Designing a minibinder against a ChpT domain protein

The target is a histidine phosphotransferase ChpT C-terminal domain-containing protein from Rhodospirillales, possibly just one domain of it. Its binding site is a mostly helical, largely hydrophobic surface with several arginines and an adjoining loop.

Target sequence: MGSDHQNNTDTLMLAELLCARVCHDLAGPVGATAAGAELFQDLGGGDPETLAMVSTSAAGAAARLRLLRAALGPAASMPQGLSALRTMTEAHLNSLASTAAPTIACRWTDCPDQIDGPRARLLLNLMLLGRDALPRGGALDFALTDGWPTVIAHGEPAALTDDVRAALLTDTAPTGPKTAQATLTRMLAAEMGGRISVSVTARGLRLAAEACALGMI

Starting binder, 64 residues long: FQEFSPNQDIAWVLFLMEVSAAAKGDKEAQKKAAELFQKTLSKMSKKEREEVLQFNKEFLKQFR

A model of the two together, with the target as the first chain:
């Protein structure tokens, strides 16, 4: 825990909302997997189409869960390889693709081959916000600038809702799963001696972590 | 990044459901999640159980 103990009530509410986010994000694929497994057994265990459906939904649940565990769980104690981070991120985004929300293209620039646990975790949390900002798809660019993660979201639209933006940039209390994840992101940056900035640039919506300015606070 | 077996992942999700249910005061859901959690633990090796139990402890510690 990197947060001030004087905010224990807000911290407990954050944990509850993050648990709810994980459960909500997994309910669909877990439910589909369970229903498919029952159907597979009811049909005598030999139907290849039912088995394929179960395998696909289970893989989607696993991809979502792997990323949520890395983003919302404790930071890894060892440096993480860039290829593992890319694989996990892209599998997660691909598991979210649908007719209404097409696959999001990913570009990785200026990233070192090894990234420490806390920075990798912060990047994954910025990715979740970037994905939330692209309800109709688009692209996400990932970078580390002077060791600080940046995610740029490109799309029509590419925007954070006002409540998510407030939870990300201020001490506004979270009210739901998305604002809770934004609050966590702000707290993670603060634990590392940084802050989050949000700007609209010619390249898109920029979600960046940066070192706190000396002498201003 | 720590890799979990399928049973470890299920156990982690059931643990989170138990935490959420307790926070809402939903004792029925809390009891069901806890029962399924224990059933899932019984399917694991000793090493797998120890790993997921430790991960659950560390998950909560970061919010306290």

The binder meets this site with its N-terminal loop and its first and third helices. All structures and changes in binding described here are computed, not measured. Mutations are always in the binder, and each mutant is built from and compared with the best design so far.

1. Is binding predicted to be tighter or looser after Phe4 to Tyr? Looser, so Phe4 stays. Either ring lies against the target's Arg69, and the added hydroxyl gains no new contact, while the binder's Phe1 loses touch with target Ala84. The mutation may unsettle the N-terminal loop.

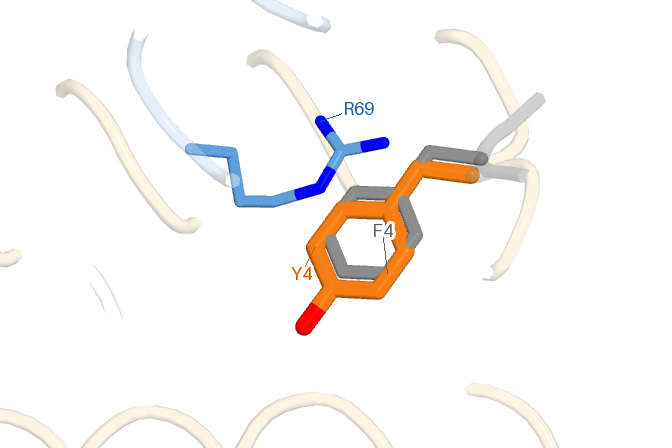
Phe4 to Tyr beside target Arg69, with the old side chain gray, the new one orange and the target residue blue. These views use one predicted model apiece and draw its polar contacts as dashes; a bond that most other predictions lack is treated as absent in the text.

2. Are Phe1 to Thr and Asp9 to Leu favourable for binding? No, the prediction is strongly unfavourable, and both are dropped. The mutant cannot be placed reliably on the target. It gives up both a ring nestled among target Ala70, Leu85, Met88 and Leu124 and a salt bridge from the first helix to target Arg69, and either loss could matter.

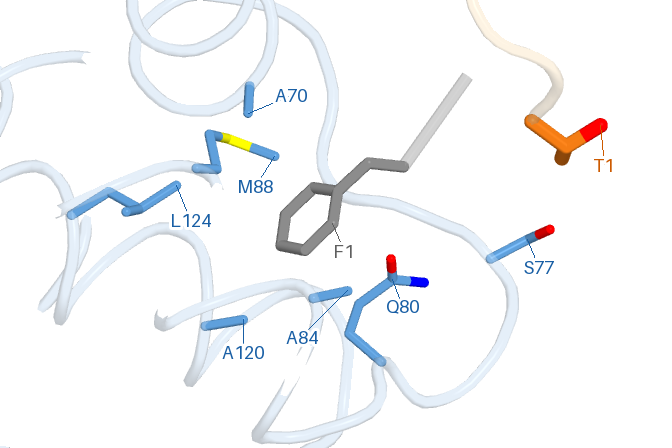
Phe1 to Thr, overlaid on the earlier pose, near target Ala70, Gln80, Met88 and Leu124.

3. Do Trp12 to Phe and Ser20 to Val strengthen binding? Yes, predicted binding strengthens, and both first-helix mutations are kept. Phe12 still meets target Leu65 and Arg69, though no longer Leu68. Ser20 only grazes target Cys19, whereas Val20 rests on Cys19 and Ala20. That added nonpolar contact plausibly helps, but the two effects cannot be separated.

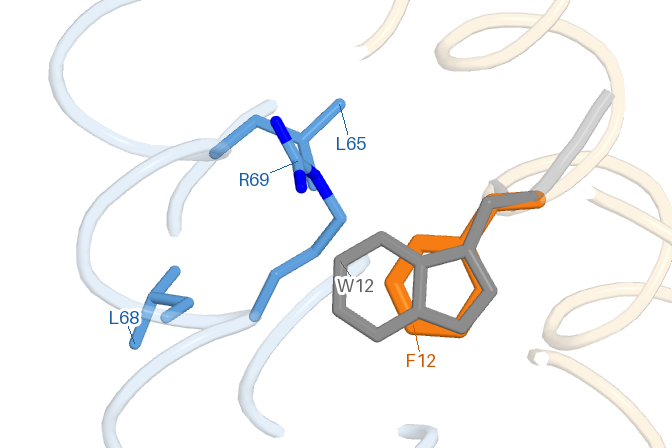
Trp12 to Phe beside target Leu65, Leu68 and Arg69.

4. Do Phe1 to Thr and Gln2 to Glu make the binder hold the target better? No, it is predicted to bind worse, and neither is kept. Position 1 loses its hydrophobic pocket, and the loop's backbone hydrogen bonds to target Gln80 and Arg69 disappear. Both new residues merely brush Arg69, suggesting that the loop has lost its anchor.

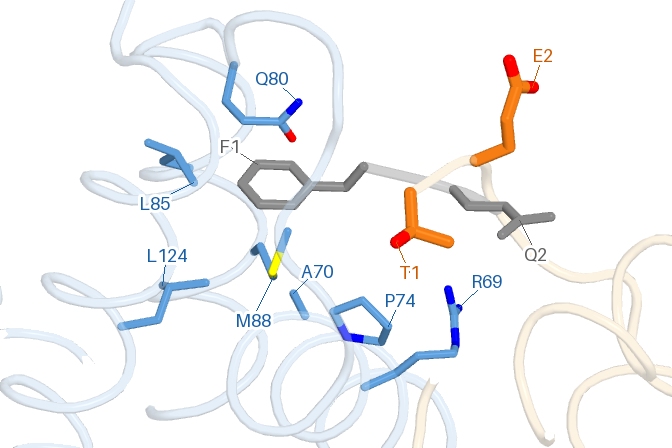
Phe1 to Thr and Gln2 to Glu near target Arg69, Gln80, Leu85 and Met88.

5. Do Leu16 to Asp and Val19 to Leu make a better or a worse binder? A far worse one in the prediction, with no dependable bound arrangement, so both are discarded. The original first-helix residues cover target Cys19, and Leu16 also meets target Val22. Burying a charge there is probably costly, though the larger Leu19 may contribute.

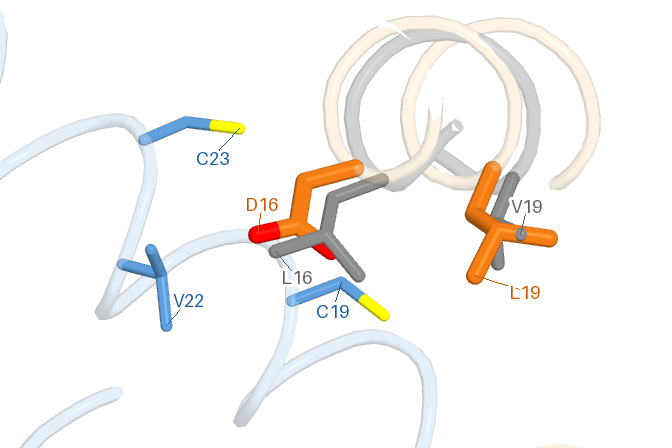
Leu16 to Asp and Val19 to Leu, overlaid on the earlier pose, near target Cys19, Val22 and Cys23.

6. Tighter or looser binding after Leu16 to Ala? Tighter, as modelled, and Ala16 is carried forward. It still touches target Cys19 and Val22, while binder Phe12, Val19 and Phe59 gain contacts with target Val22, Glu16 and Cys19, respectively. A small nonpolar side chain seems to let its neighbours settle closer.

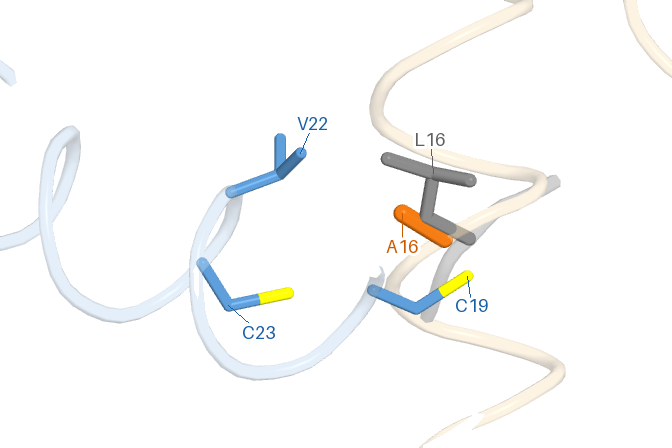
Leu16 to Ala facing target Cys19, Val22 and Cys23.

7. Is Phe12 to Glu with Arg64 to Gln a favourable change? No, predicted binding is much weaker, and neither stays. The mutant's position is uncertain. Phe12 lies against target Val22, Leu65 and Arg69, while the terminal Arg64 hardly reaches target Thr11, so trading the ring for a charge is the likelier cause.

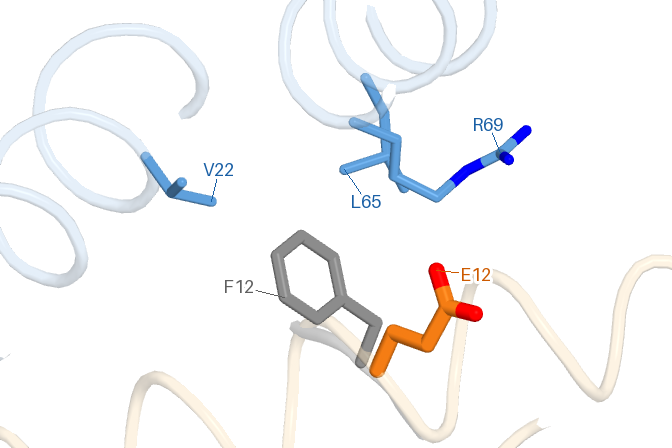
Phe12 to Glu, overlaid on the earlier pose, beside target Val22, Leu65 and Arg69.

8. Do Ala16 to Gln and Phe63 to Asp strengthen binding? No, computed binding weakens greatly, no reliable complex emerges, and both are dropped. Phe63, on the third helix, sits among target Leu14, Ala15, Leu18 and Leu184, a poor setting for a carboxylate. Gln16 may also crowd target Cys19 and Val22 with a polar group.

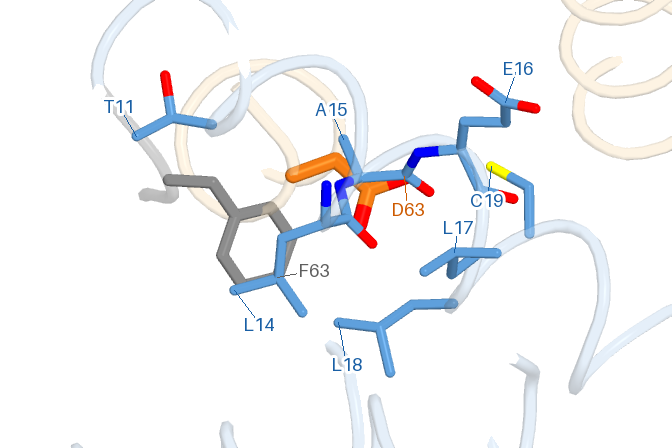
Phe63 to Asp, overlaid on the earlier pose, near target Thr11, Leu14, Ala15 and Leu18.

9. Do Asp9 to Asn and Met17 to Glu improve binding? Yes, predicted binding goes up, and both are kept. Position 9 stays against target Leu65 and swaps its salt bridge with target Arg69 for a hydrogen bond. Position 17 touches target Cys23 either way, and binder Phe1 meets target Ala84 again. These modest shifts do not clearly explain the gain.

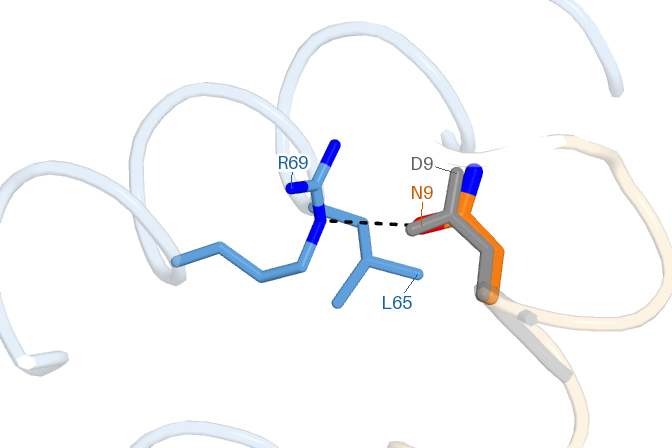
Asp9 to Asn beside target Leu65 and Arg69.

10. Is the binder better or worse with Phe1 to Tyr and Phe59 to Gly? Much worse, by prediction, and neither is retained. No trustworthy placement is found. Glycine removes a ring that covers target Leu18, Cys19, Leu72 and Gly73, and it may loosen the third helix. Tyrosine's hydroxyl could also suit the hydrophobic pocket around position 1 poorly.

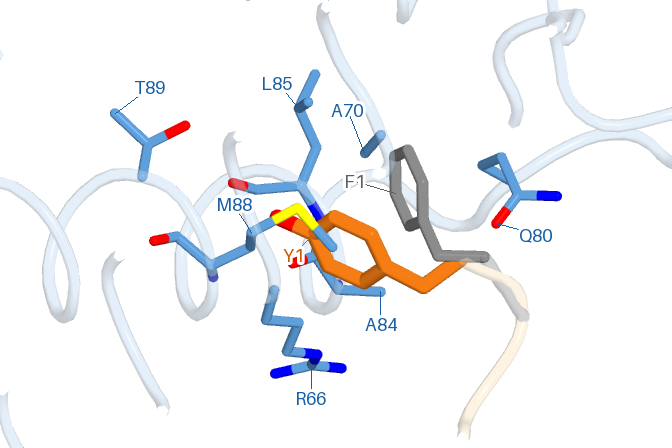
Phe1 to Tyr, overlaid on the earlier pose, among target Ala70, Gln80, Leu85 and Met88.

11. Tighter or looser binding after Ala22 to Arg and Met44 to Leu? Neither, really: predicted binding is about the same, and the best design so far stands. Position 22, in the first helix, and position 44, in a loop, make no lasting target contact before or after, which probably explains the indifference.

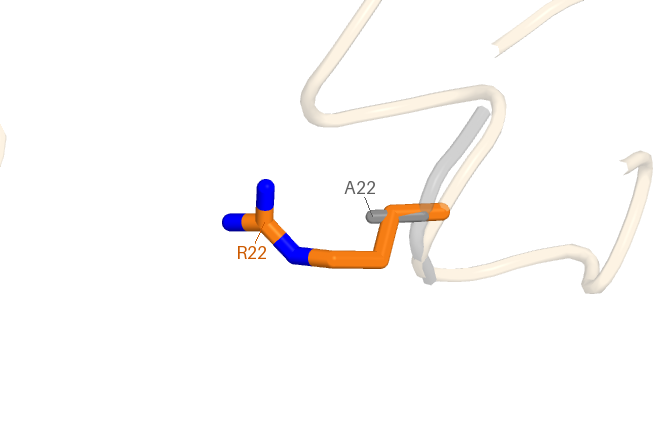
Ala22 to Arg, with no target residue close enough to be drawn.

12. Are Val13 to Tyr and Ala22 to Arg favourable for binding? Yes, the prediction is favourable, and both go forward. On the first helix, Tyr13 keeps valine's contacts with target Leu26 and Leu65 and extends to Val30. Binder Val20 gains target Cys23, while binder Phe1 loses target Ala84. Arg22 still has no steady partner, so the ring's longer reach is the likelier explanation, though it is not tested alone.

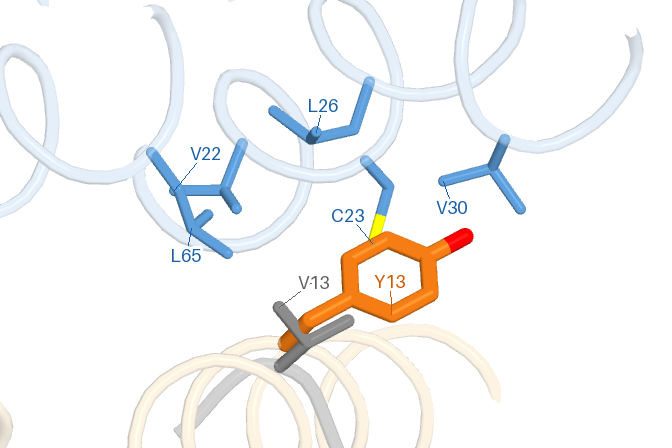
Val13 to Tyr near target Leu26, Val30 and Leu65.

13. Do Phe4 to Tyr and Asn9 to Met strengthen binding? No, modelled binding gets far weaker, and both are discarded. Met9 lies along target Leu65, Arg66 and Arg69, and the hydrogen bond to Arg69 now comes from binder Tyr4. Binder Gln2 loses its backbone bond to that arginine, and binder Phe15 and Phe59 lose target Cys19 and Leu18, respectively. Rearrangement around Arg69 may disturb the wider interface.

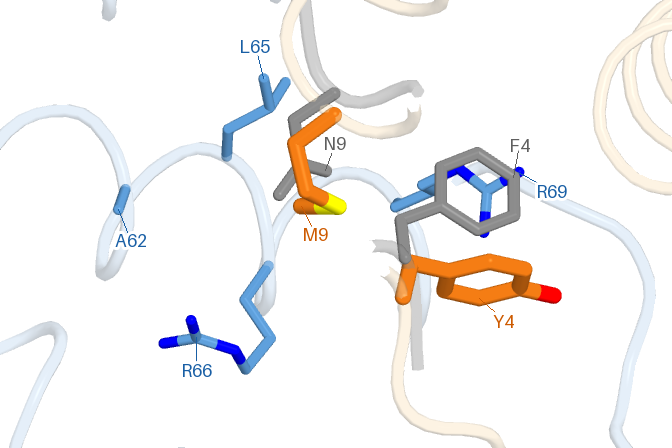
Phe4 to Tyr and Asn9 to Met beside target Leu65, Arg66 and Arg69.

14. Do Asn56 to Thr and Glu58 to Asp improve binding? No, it is expected to stay about the same, and neither is adopted. Both third-helix positions appear peripheral: before and after, 56 has no steady contact and 58 only skims target Pro74.

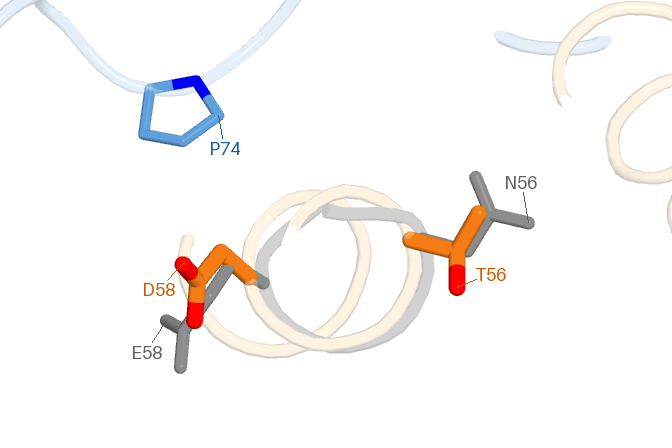
Asn56 to Thr and Glu58 to Asp, with target Pro74.

15. Do Tyr13 to His and Glu58 to Lys give a better or a worse binder? A far worse one, as computed, with no convincing bound position, so both are dropped. The smaller, more polar histidine probably covers target Leu26, Val30 and Leu65 less well. Glu58 scarcely meets target Pro74, but reversing its charge could also count.

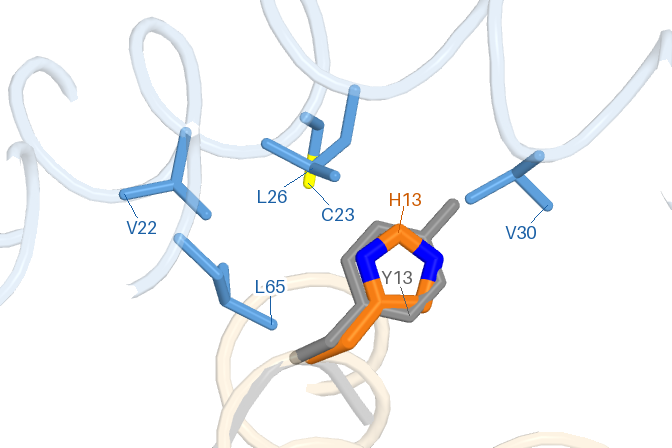
Tyr13 to His, overlaid on the earlier pose, near target Leu26, Val30 and Leu65.

16. Tighter or looser binding after Phe12 to Val and Phe59 to Leu? Far looser in the prediction, so both rings stay. Val12 loses target Val22 and only grazes Leu65 and Arg69. Leu59 keeps target Cys19 and Leu72 but loses Leu18 and Gly73. Binder Phe15 also leaves target Cys19, and binder Glu58 replaces Gln62 against target Pro74. These smaller side chains, although hydrophobic, apparently leave the interface underfilled.

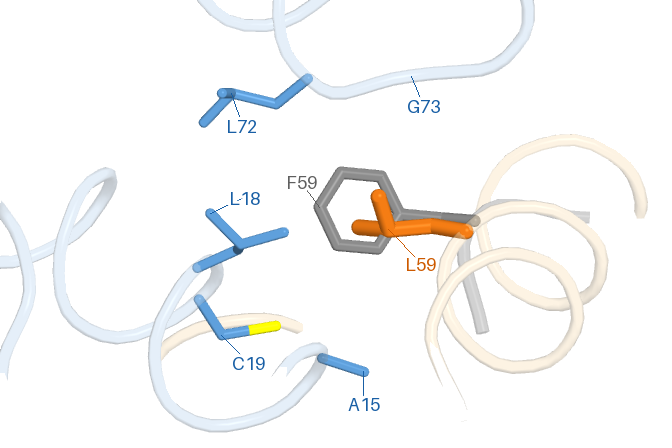
Phe59 to Leu near target Leu18, Cys19, Leu72 and Gly73.

The best design overall is mutant 12, which is predicted to bind far better than the start. It carries Asp9 to Asn, Trp12 to Phe, Val13 to Tyr, Leu16 to Ala, Met17 to Glu, Ser20 to Val and Ala22 to Arg.

Final binder: FQEFSPNQNIAFYLFAEEVVARAKGDKEAQKKAAELFQKTLSKMSKKEREEVLQFNKEFLKQFR

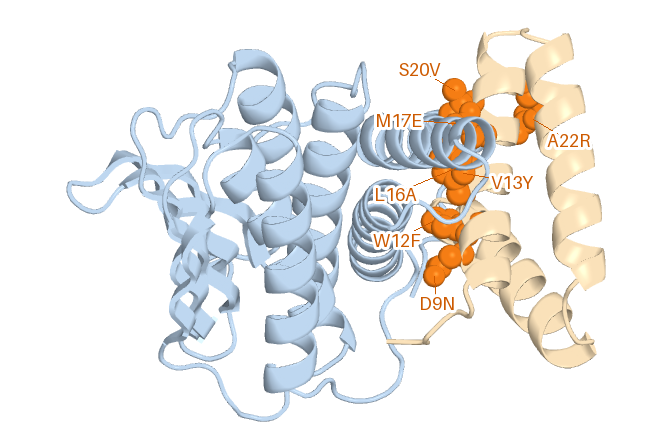
The final complex, with the target pale blue, the binder pale orange and the side chains that differ from the start as orange spheres.

What does this target want from a binder? The predictions favour aromatic rings across its hydrophobic surface: binder Phe1 in the pocket by target Leu85 and Met88, binder Phe12 and Tyr13 around target Leu65, and binder Phe59 and Phe63 around target Leu18. Facing target Cys19, they favour compact nonpolar residues, with alanine at binder position 16 and valines at 19 and 20. Beside target Arg69, the favoured design has a hydrogen-bonding Asn9 and keeps Phe4.

The changes to avoid are those that accompany weaker predicted binding: shrinking those phenylalanines or Tyr13, putting a charge at 12, 16 or 63, placing a hydrophobic side chain at 9, or using tyrosine at 4. Binder positions 22, 44 and 56 appear tolerant. Only the mutations to Tyr4 and Ala16 are tested alone, so the other preferences are inferred from paired mutations and their modelled contacts.